Substitutions in a minibinder against a 2Fe-2S ferredoxin

The surface that the binder covered on its target, a 2Fe-2S ferredoxin from Oceanospirillaceae, took in a loop rich in cysteine and glycine, a helix bearing acidic and nonpolar side chains, and the C-terminal tail. The 90-residue binder met it with helices 1 and 4. All structures and binding effects described here were computed, and none was measured.

Target sequence: MSIEIHVTDDLGETQTLTGEPGGTLMELLRDESSGVEGICGGCAACGTCHIVVDEPWQAGLGEPGMDEQILLEALNERTTGSRLSCQLRLAPEMSGMSLTIVPAEC

Starting binder sequence: SNNFLKNPKRAKRARKATRFHLKVIVKLHEKYGGKLSEEVMERHFKLMLRAFDSPEDAEEIMREVAKDVPEELAEIITRLFLKMLRNMLQ

Each variant carried one substitution in the binder and was compared with the baseline, the best design up to that point.

The first variant had arginine in place of Lys12, a helix 1 residue with no lasting hold on the target. It scored level with the baseline, and the lysine stayed. Arginine found no partner either, so exchanging one positive side chain for another probably mattered little here.

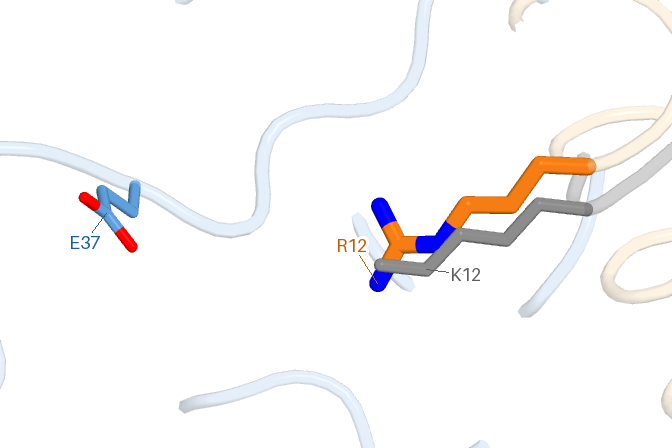
Arginine in place of Lys12 near the target's Glu37, with the old side chain gray, the new one orange and target residues blue. Each close-up shows one of several predicted models, with close polar atoms joined by dashes; the description keeps to bonds found in a majority of the models.

On helix 4, aspartate went in place of Asn87, which hydrogen-bonded to the backbone of the target's Cys40 and Gly41 and rested against Gly41 and Cys43. Predicted binding was about the same, and the substitution was not kept. Aspartate lay against the target's Gly42 and Cys43 without those bonds, as suits a side chain that cannot donate them. Contacts gained elsewhere may have compensated.

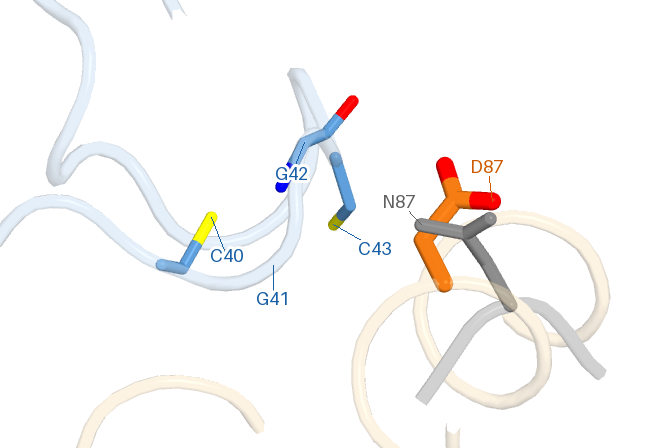
Aspartate in place of Asn87, with the target's Cys40, Gly41, Gly42 and Cys43.

Next came tryptophan in place of Met88, which leaned on the target's Cys40. This variant was expected to be a weaker binder and was dropped. The ring lay on the target's Ile39 instead, and the binder's Asn87 lost its bond to the target's Gly41, suggesting that the bulk disturbed the fit against the loop.

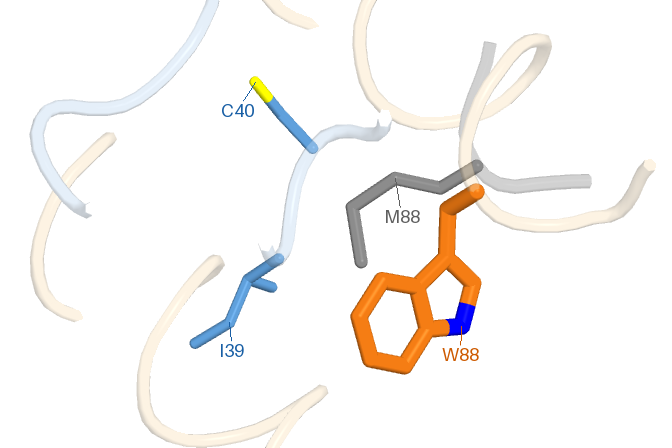
Tryptophan in place of Met88, beside the target's Ile39 and Cys40.

Glutamate was then tried in place of Asn87, the residue bonded to the target's Cys40 and Gly41. By the model, binding was about as likely as before, so asparagine remained. Glutamate only grazed the loop. With both acids tolerated, the asparagine's hydrogen bonds appeared dispensable.

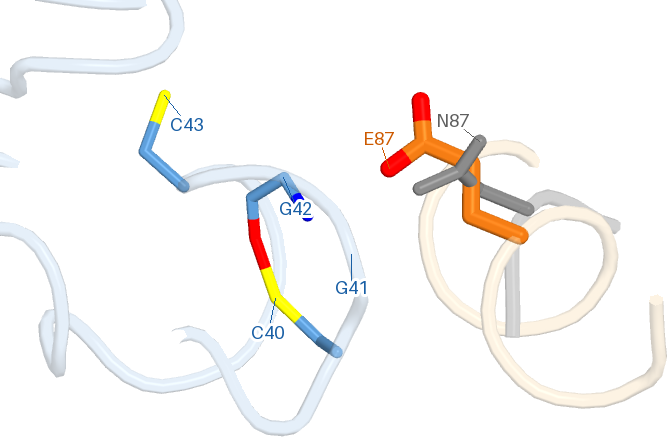
Glutamate in place of Asn87, with the target's loop from Cys40 to Cys43.

Tyrosine in place of Leu28 altered a helix 1 residue that sat against the target's Ile70. The variant scored far below the baseline and was discarded. The model could not place it reliably, leaving no contacts to interpret, though the ring may have been too large for the space.

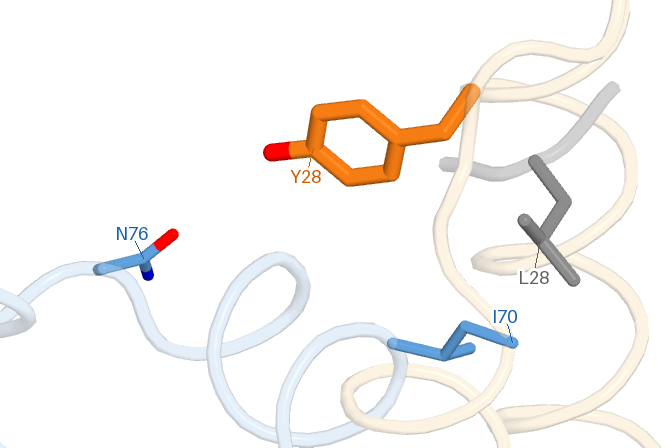
Tyrosine in place of Leu28, with the variant laid onto the earlier pose near the target's Ile70 and Asn76.

Tyrosine was also put in place of Leu80, which rested on the target's Asp67 from helix 4. This was predicted to diminish binding greatly, and leucine was retained. Again no trustworthy arrangement emerged, so crowding against the target's helix was only a possible cause.

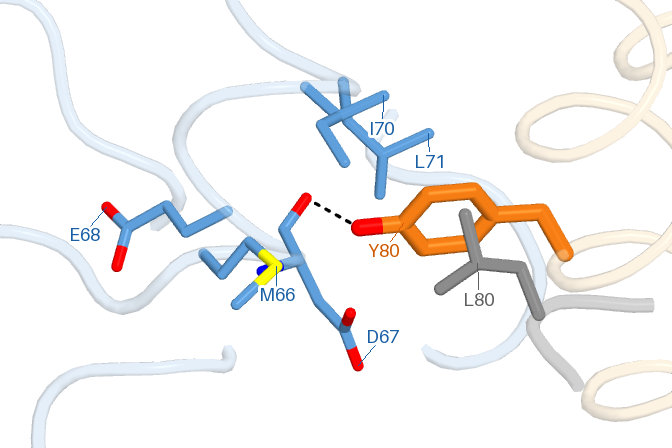
Tyrosine in place of Leu80, with the target's Asp67, Ile70 and Leu71.

Serine in place of Leu80 put a small polar group where leucine had met the target's Asp67. The variant was much less likely to bind, by the model, and was set aside. Serine merely brushed the target's Ala45, and probably left empty a space that leucine had filled.

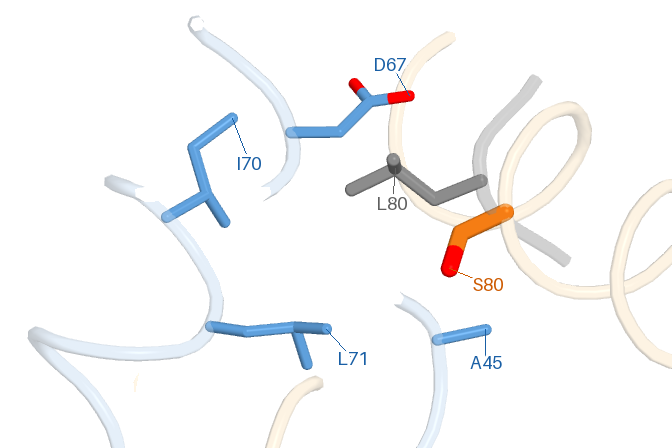
Serine in place of Leu80, among the target's Ala45, Asp67, Ile70 and Leu71.

Another variant had arginine in place of Lys83, a helix 4 residue lying against the target's Cys43. It scored on a par with the baseline and was not adopted. Arginine formed a salt bridge with the target's Asp67 but left Cys43, apparently an even trade between long, positive side chains.

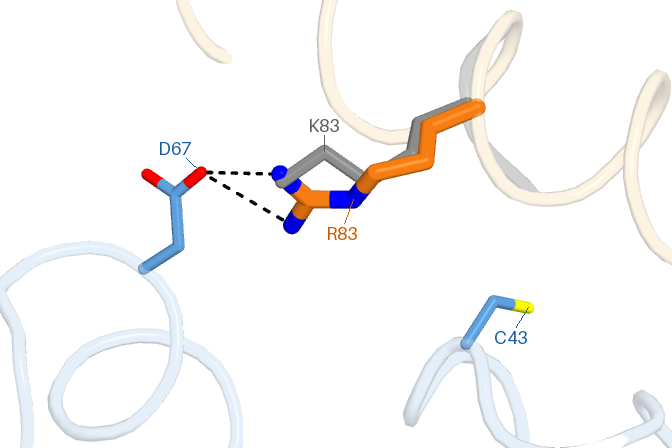
Arginine in place of Lys83, with the target's Cys43 and Asp67.

Lysine went in place of Leu80, the neighbor of the target's Asp67. A much weaker binder was expected, and the baseline stood. Lysine hydrogen-bonded to the backbone of the target's Ala44 and touched Ile70, but made no salt bridge with Asp67, while the binder's Phe20 and Met84 lost contacts. Together with tyrosine and serine, this suggested that the site needed both leucine's size and its nonpolar character.

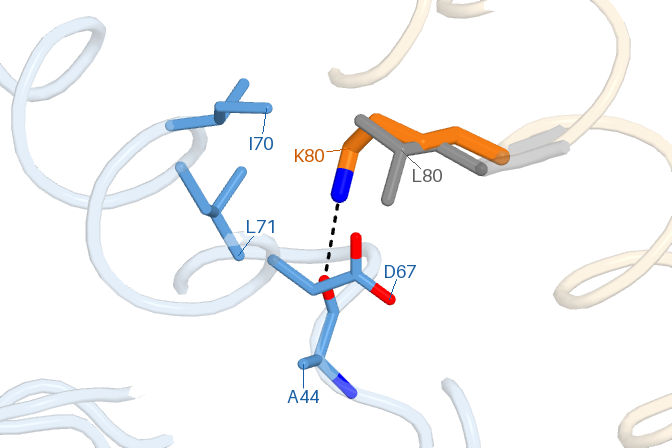
Lysine in place of Leu80, with the target's Ala44, Asp67, Ile70 and Leu71.

Valine in place of Phe20 shrank a helix 1 side chain that spread across the target's Ala45, Cys46, Gly47, Leu71, Ala74 and Leu75. The substitution was predicted to boost binding, and this variant became the baseline. Valine touched the target's Cys46 and Thr48. The binder's Val24 now reached the target's Leu71, and its Lys27 hydrogen-bonded to the target's Asn76, although a few other contacts were lost. The smaller residue may have let helix 1 settle better, a reminder that a side chain touching many residues need not fit them well.

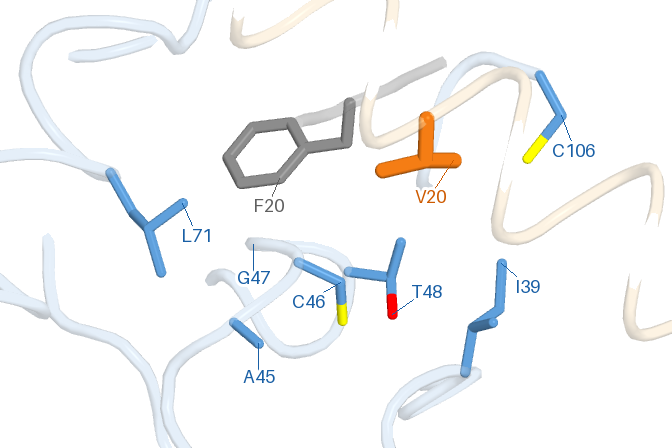
Valine in place of Phe20, with target residues including Ala45, Cys46, Thr48 and Leu71.

With Val20 carried forward, leucine was put in place of Tyr32, a helix 1 residue that made no regular contact with the target. Predicted binding hardly moved, and tyrosine stayed. Leucine was equally unengaged, consistent with a position outside the interface.

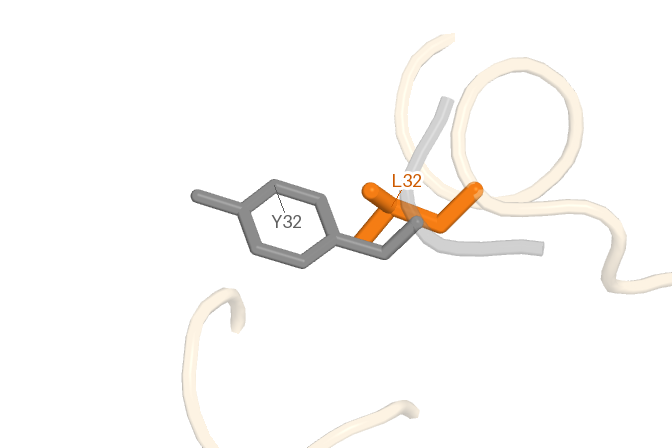
Leucine in place of Tyr32, with no target residue close enough to be drawn.

Alanine was then tried in place of Lys83. In this baseline the lysine hydrogen-bonded to the backbone of the target's Cys43 and Ala44, lay against Cys43 and Ala45, and formed a salt bridge with Asp67. The variant scored far below the baseline and was rejected. Alanine kept only a faint touch on the target's Cys43. Since arginine had been tolerated earlier, reach and positive charge were probably what counted.

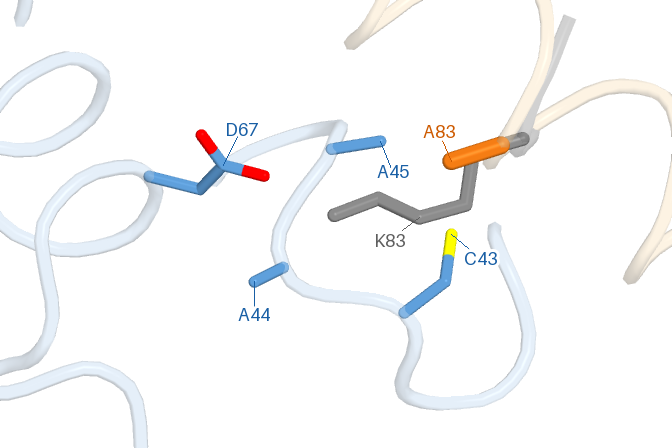
Alanine in place of Lys83, with the target's Cys43, Ala44, Ala45 and Asp67.

Phenylalanine in place of Met84 changed a helix 4 residue nestled against the target's Cys40 and Ala45. By the model, this made binding far less likely, and it was not kept. The ring met the target's Cys43 and Ala45 but not Cys40. New backbone hydrogen bonds appeared elsewhere, yet the binder's Lys16 lost its salt bridge to the target's Glu37, so the rigid ring may have unsettled the wider interface.

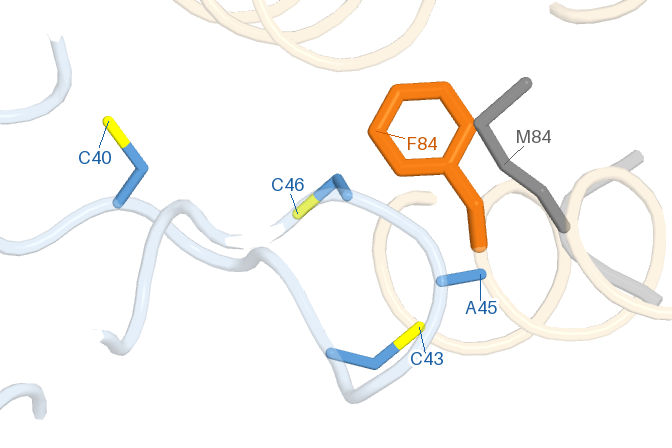
Phenylalanine in place of Met84, with the target's Cys40, Cys43, Ala45 and Cys46.

Isoleucine in place of Met84 offered a branched side chain to the same target residues, Cys40 and Ala45. It was predicted to diminish binding, so methionine remained. Isoleucine held on to Ala45 alone. Both replacements had lost Cys40, which suggested that methionine's slender, flexible chain was what reached it.

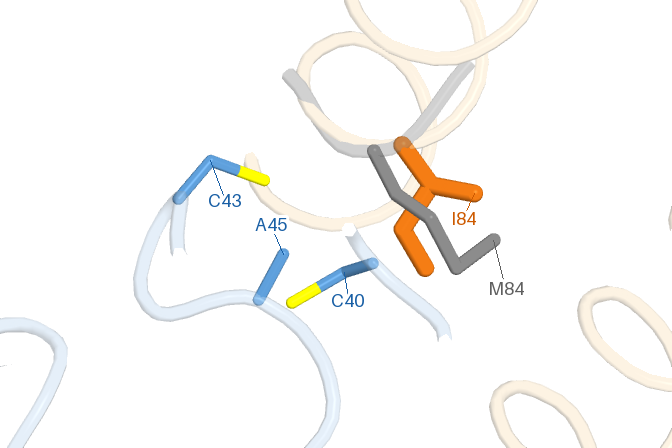
Isoleucine in place of Met84, with the target's Cys40, Cys43 and Ala45.

Also on helix 4, arginine went in place of Ile76, which touched the target's Ile70. This variant was expected to be a far weaker binder and was discarded. Arginine still met Ile70, but the binder's Lys83 lost its bond to the target's Ala44, and its Met84 left the target's Cys40. A long, charged residue on a nonpolar patch may have nudged the helix out of position.

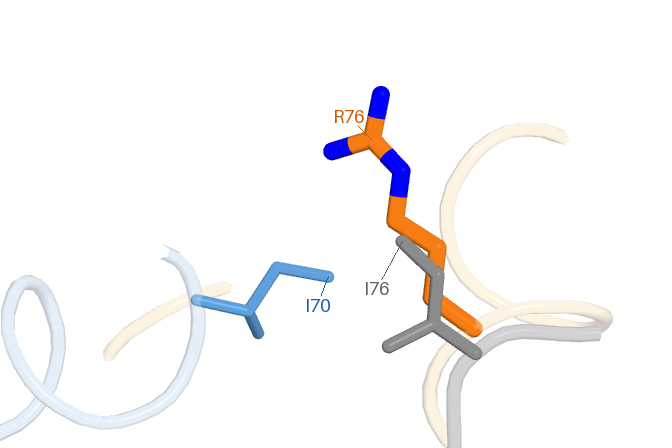
Arginine in place of Ile76, beside the target's Ile70.

Isoleucine was put in place of Met88, which by now only skimmed the target's Ile39 and Cys40. The variant scored above the baseline and replaced it. Isoleucine skimmed the same residues, so the contacts did not explain the gain. A compact nonpolar group may simply have suited this edge, where tryptophan had fared poorly.

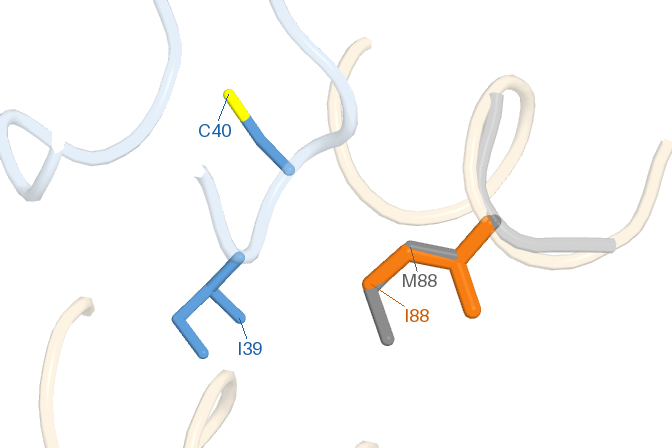
Isoleucine in place of Met88, near the target's Ile39 and Cys40.

On the baseline carrying Val20 and Ile88, arginine went in place of Lys16. That helix 1 lysine lay along the target's Glu37, Ile39 and Cys106 and formed a salt bridge with Glu37. A stronger binder was expected, and the substitution was carried forward. Arginine kept the bridge and the Ile39 contact and added a hydrogen bond to the backbone of the target's Glu105, while the binder's Lys23 bonded to the backbone of the target's Cys106. Arginine's broad, branched tip probably let it engage the loop and the tail at once.

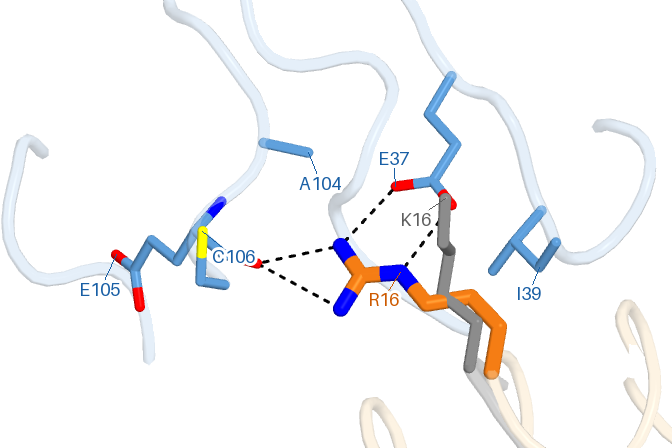
Arginine in place of Lys16, with the target's Glu37, Ile39, Glu105 and Cys106.

Arginine was next put in place of Ile88, which lightly touched the target's Ile39 and Cys40. The variant was much less likely to bind, by the model, and isoleucine stayed. The new side chain found no stable partner, and the binder shifted on the target. Its Arg43 gained a salt bridge with the target's Asp67, but its Arg13 and Arg16 lost their backbone bonds to the target's Ile39 and Glu105, respectively. Like tryptophan, arginine may have been too large here, and it also brought a charge.

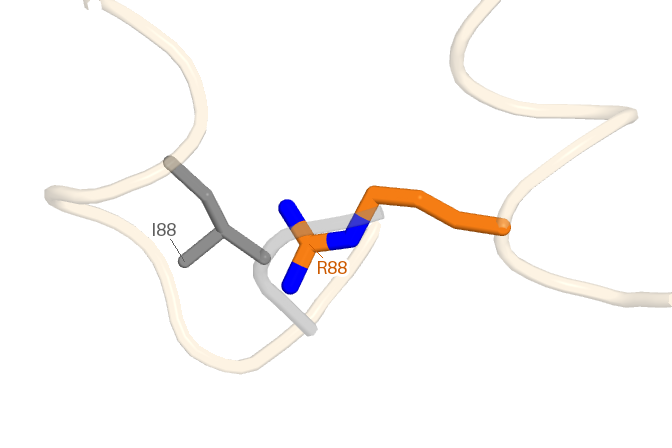
Arginine in place of Ile88, with the old binder laid onto the new pose and no target residue close enough to be drawn.

Tyrosine in place of Arg16 changed the residue that touched the target's Ile39, formed a salt bridge with Glu37 and bonded to the Glu105 backbone. This was predicted to diminish binding sharply, and arginine was retained. The ring spread over the target's Glu37, Ile39, Thr48, Ala104 and Cys106 but made neither polar link, and the binder's Lys23 lost its bond to the target's Cys106. Broader contact apparently could not replace the positive charge that lysine and arginine shared.

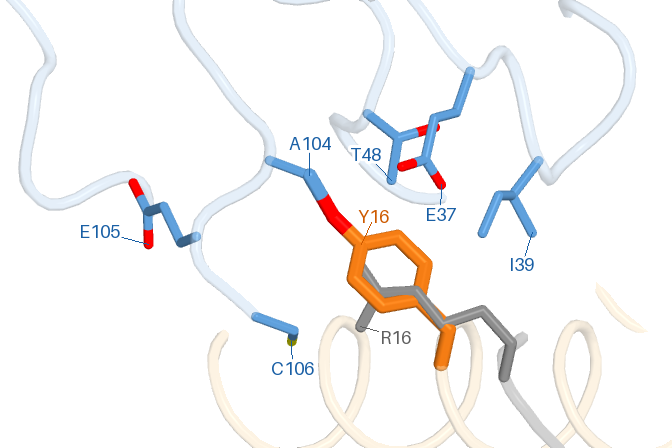
Tyrosine in place of Arg16, with target residues including Glu37, Ile39, Glu105 and Cys106.

The best design overall combined Arg16, Val20 and Ile88. It scored far above the starting binder, and its interface was predicted with confidence.

Final binder sequence: SNNFLKNPKRAKRARRATRVHLKVIVKLHEKYGGKLSEEVMERHFKLMLRAFDSPEDAEEIMREVAKDVPEELAEIITRLFLKMLRNILQ

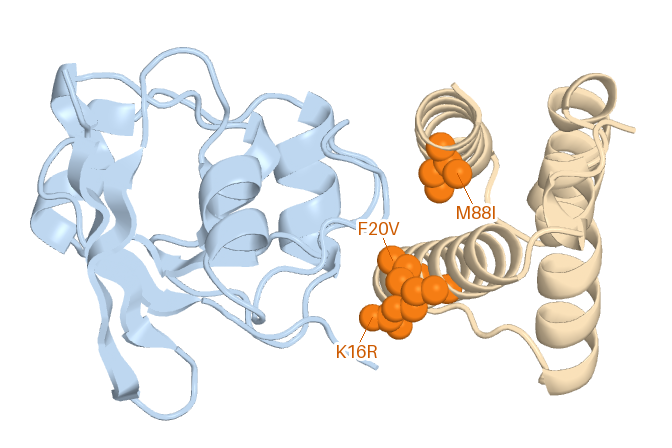
The whole final complex, with the target pale blue, the binder pale orange and the side chains that differ from the start as orange spheres.

For this target, the predictions favored long, positive side chains at two binder positions: arginine at 16, between the target's Glu37 and its tail, and lysine or arginine at 83, within reach of the target's Asp67. Nonpolar residues of the appropriate size carried much of the rest. These were valine at 20 against the target's Cys46 and Thr48, Leu28 and Ile76 on the target's Ile70, Leu80 by the target's Asp67 and Leu71, flexible Met84 on the target's Cys40, and compact isoleucine at 88. Binder positions 12, 32 and 87 tolerated the substitutions tried. The predictions argued against aromatic rings at 16, 20, 28, 80, 84 and 88, positive charges at 76, 80 and 88, branching at 84, and very short side chains at 80 and 83.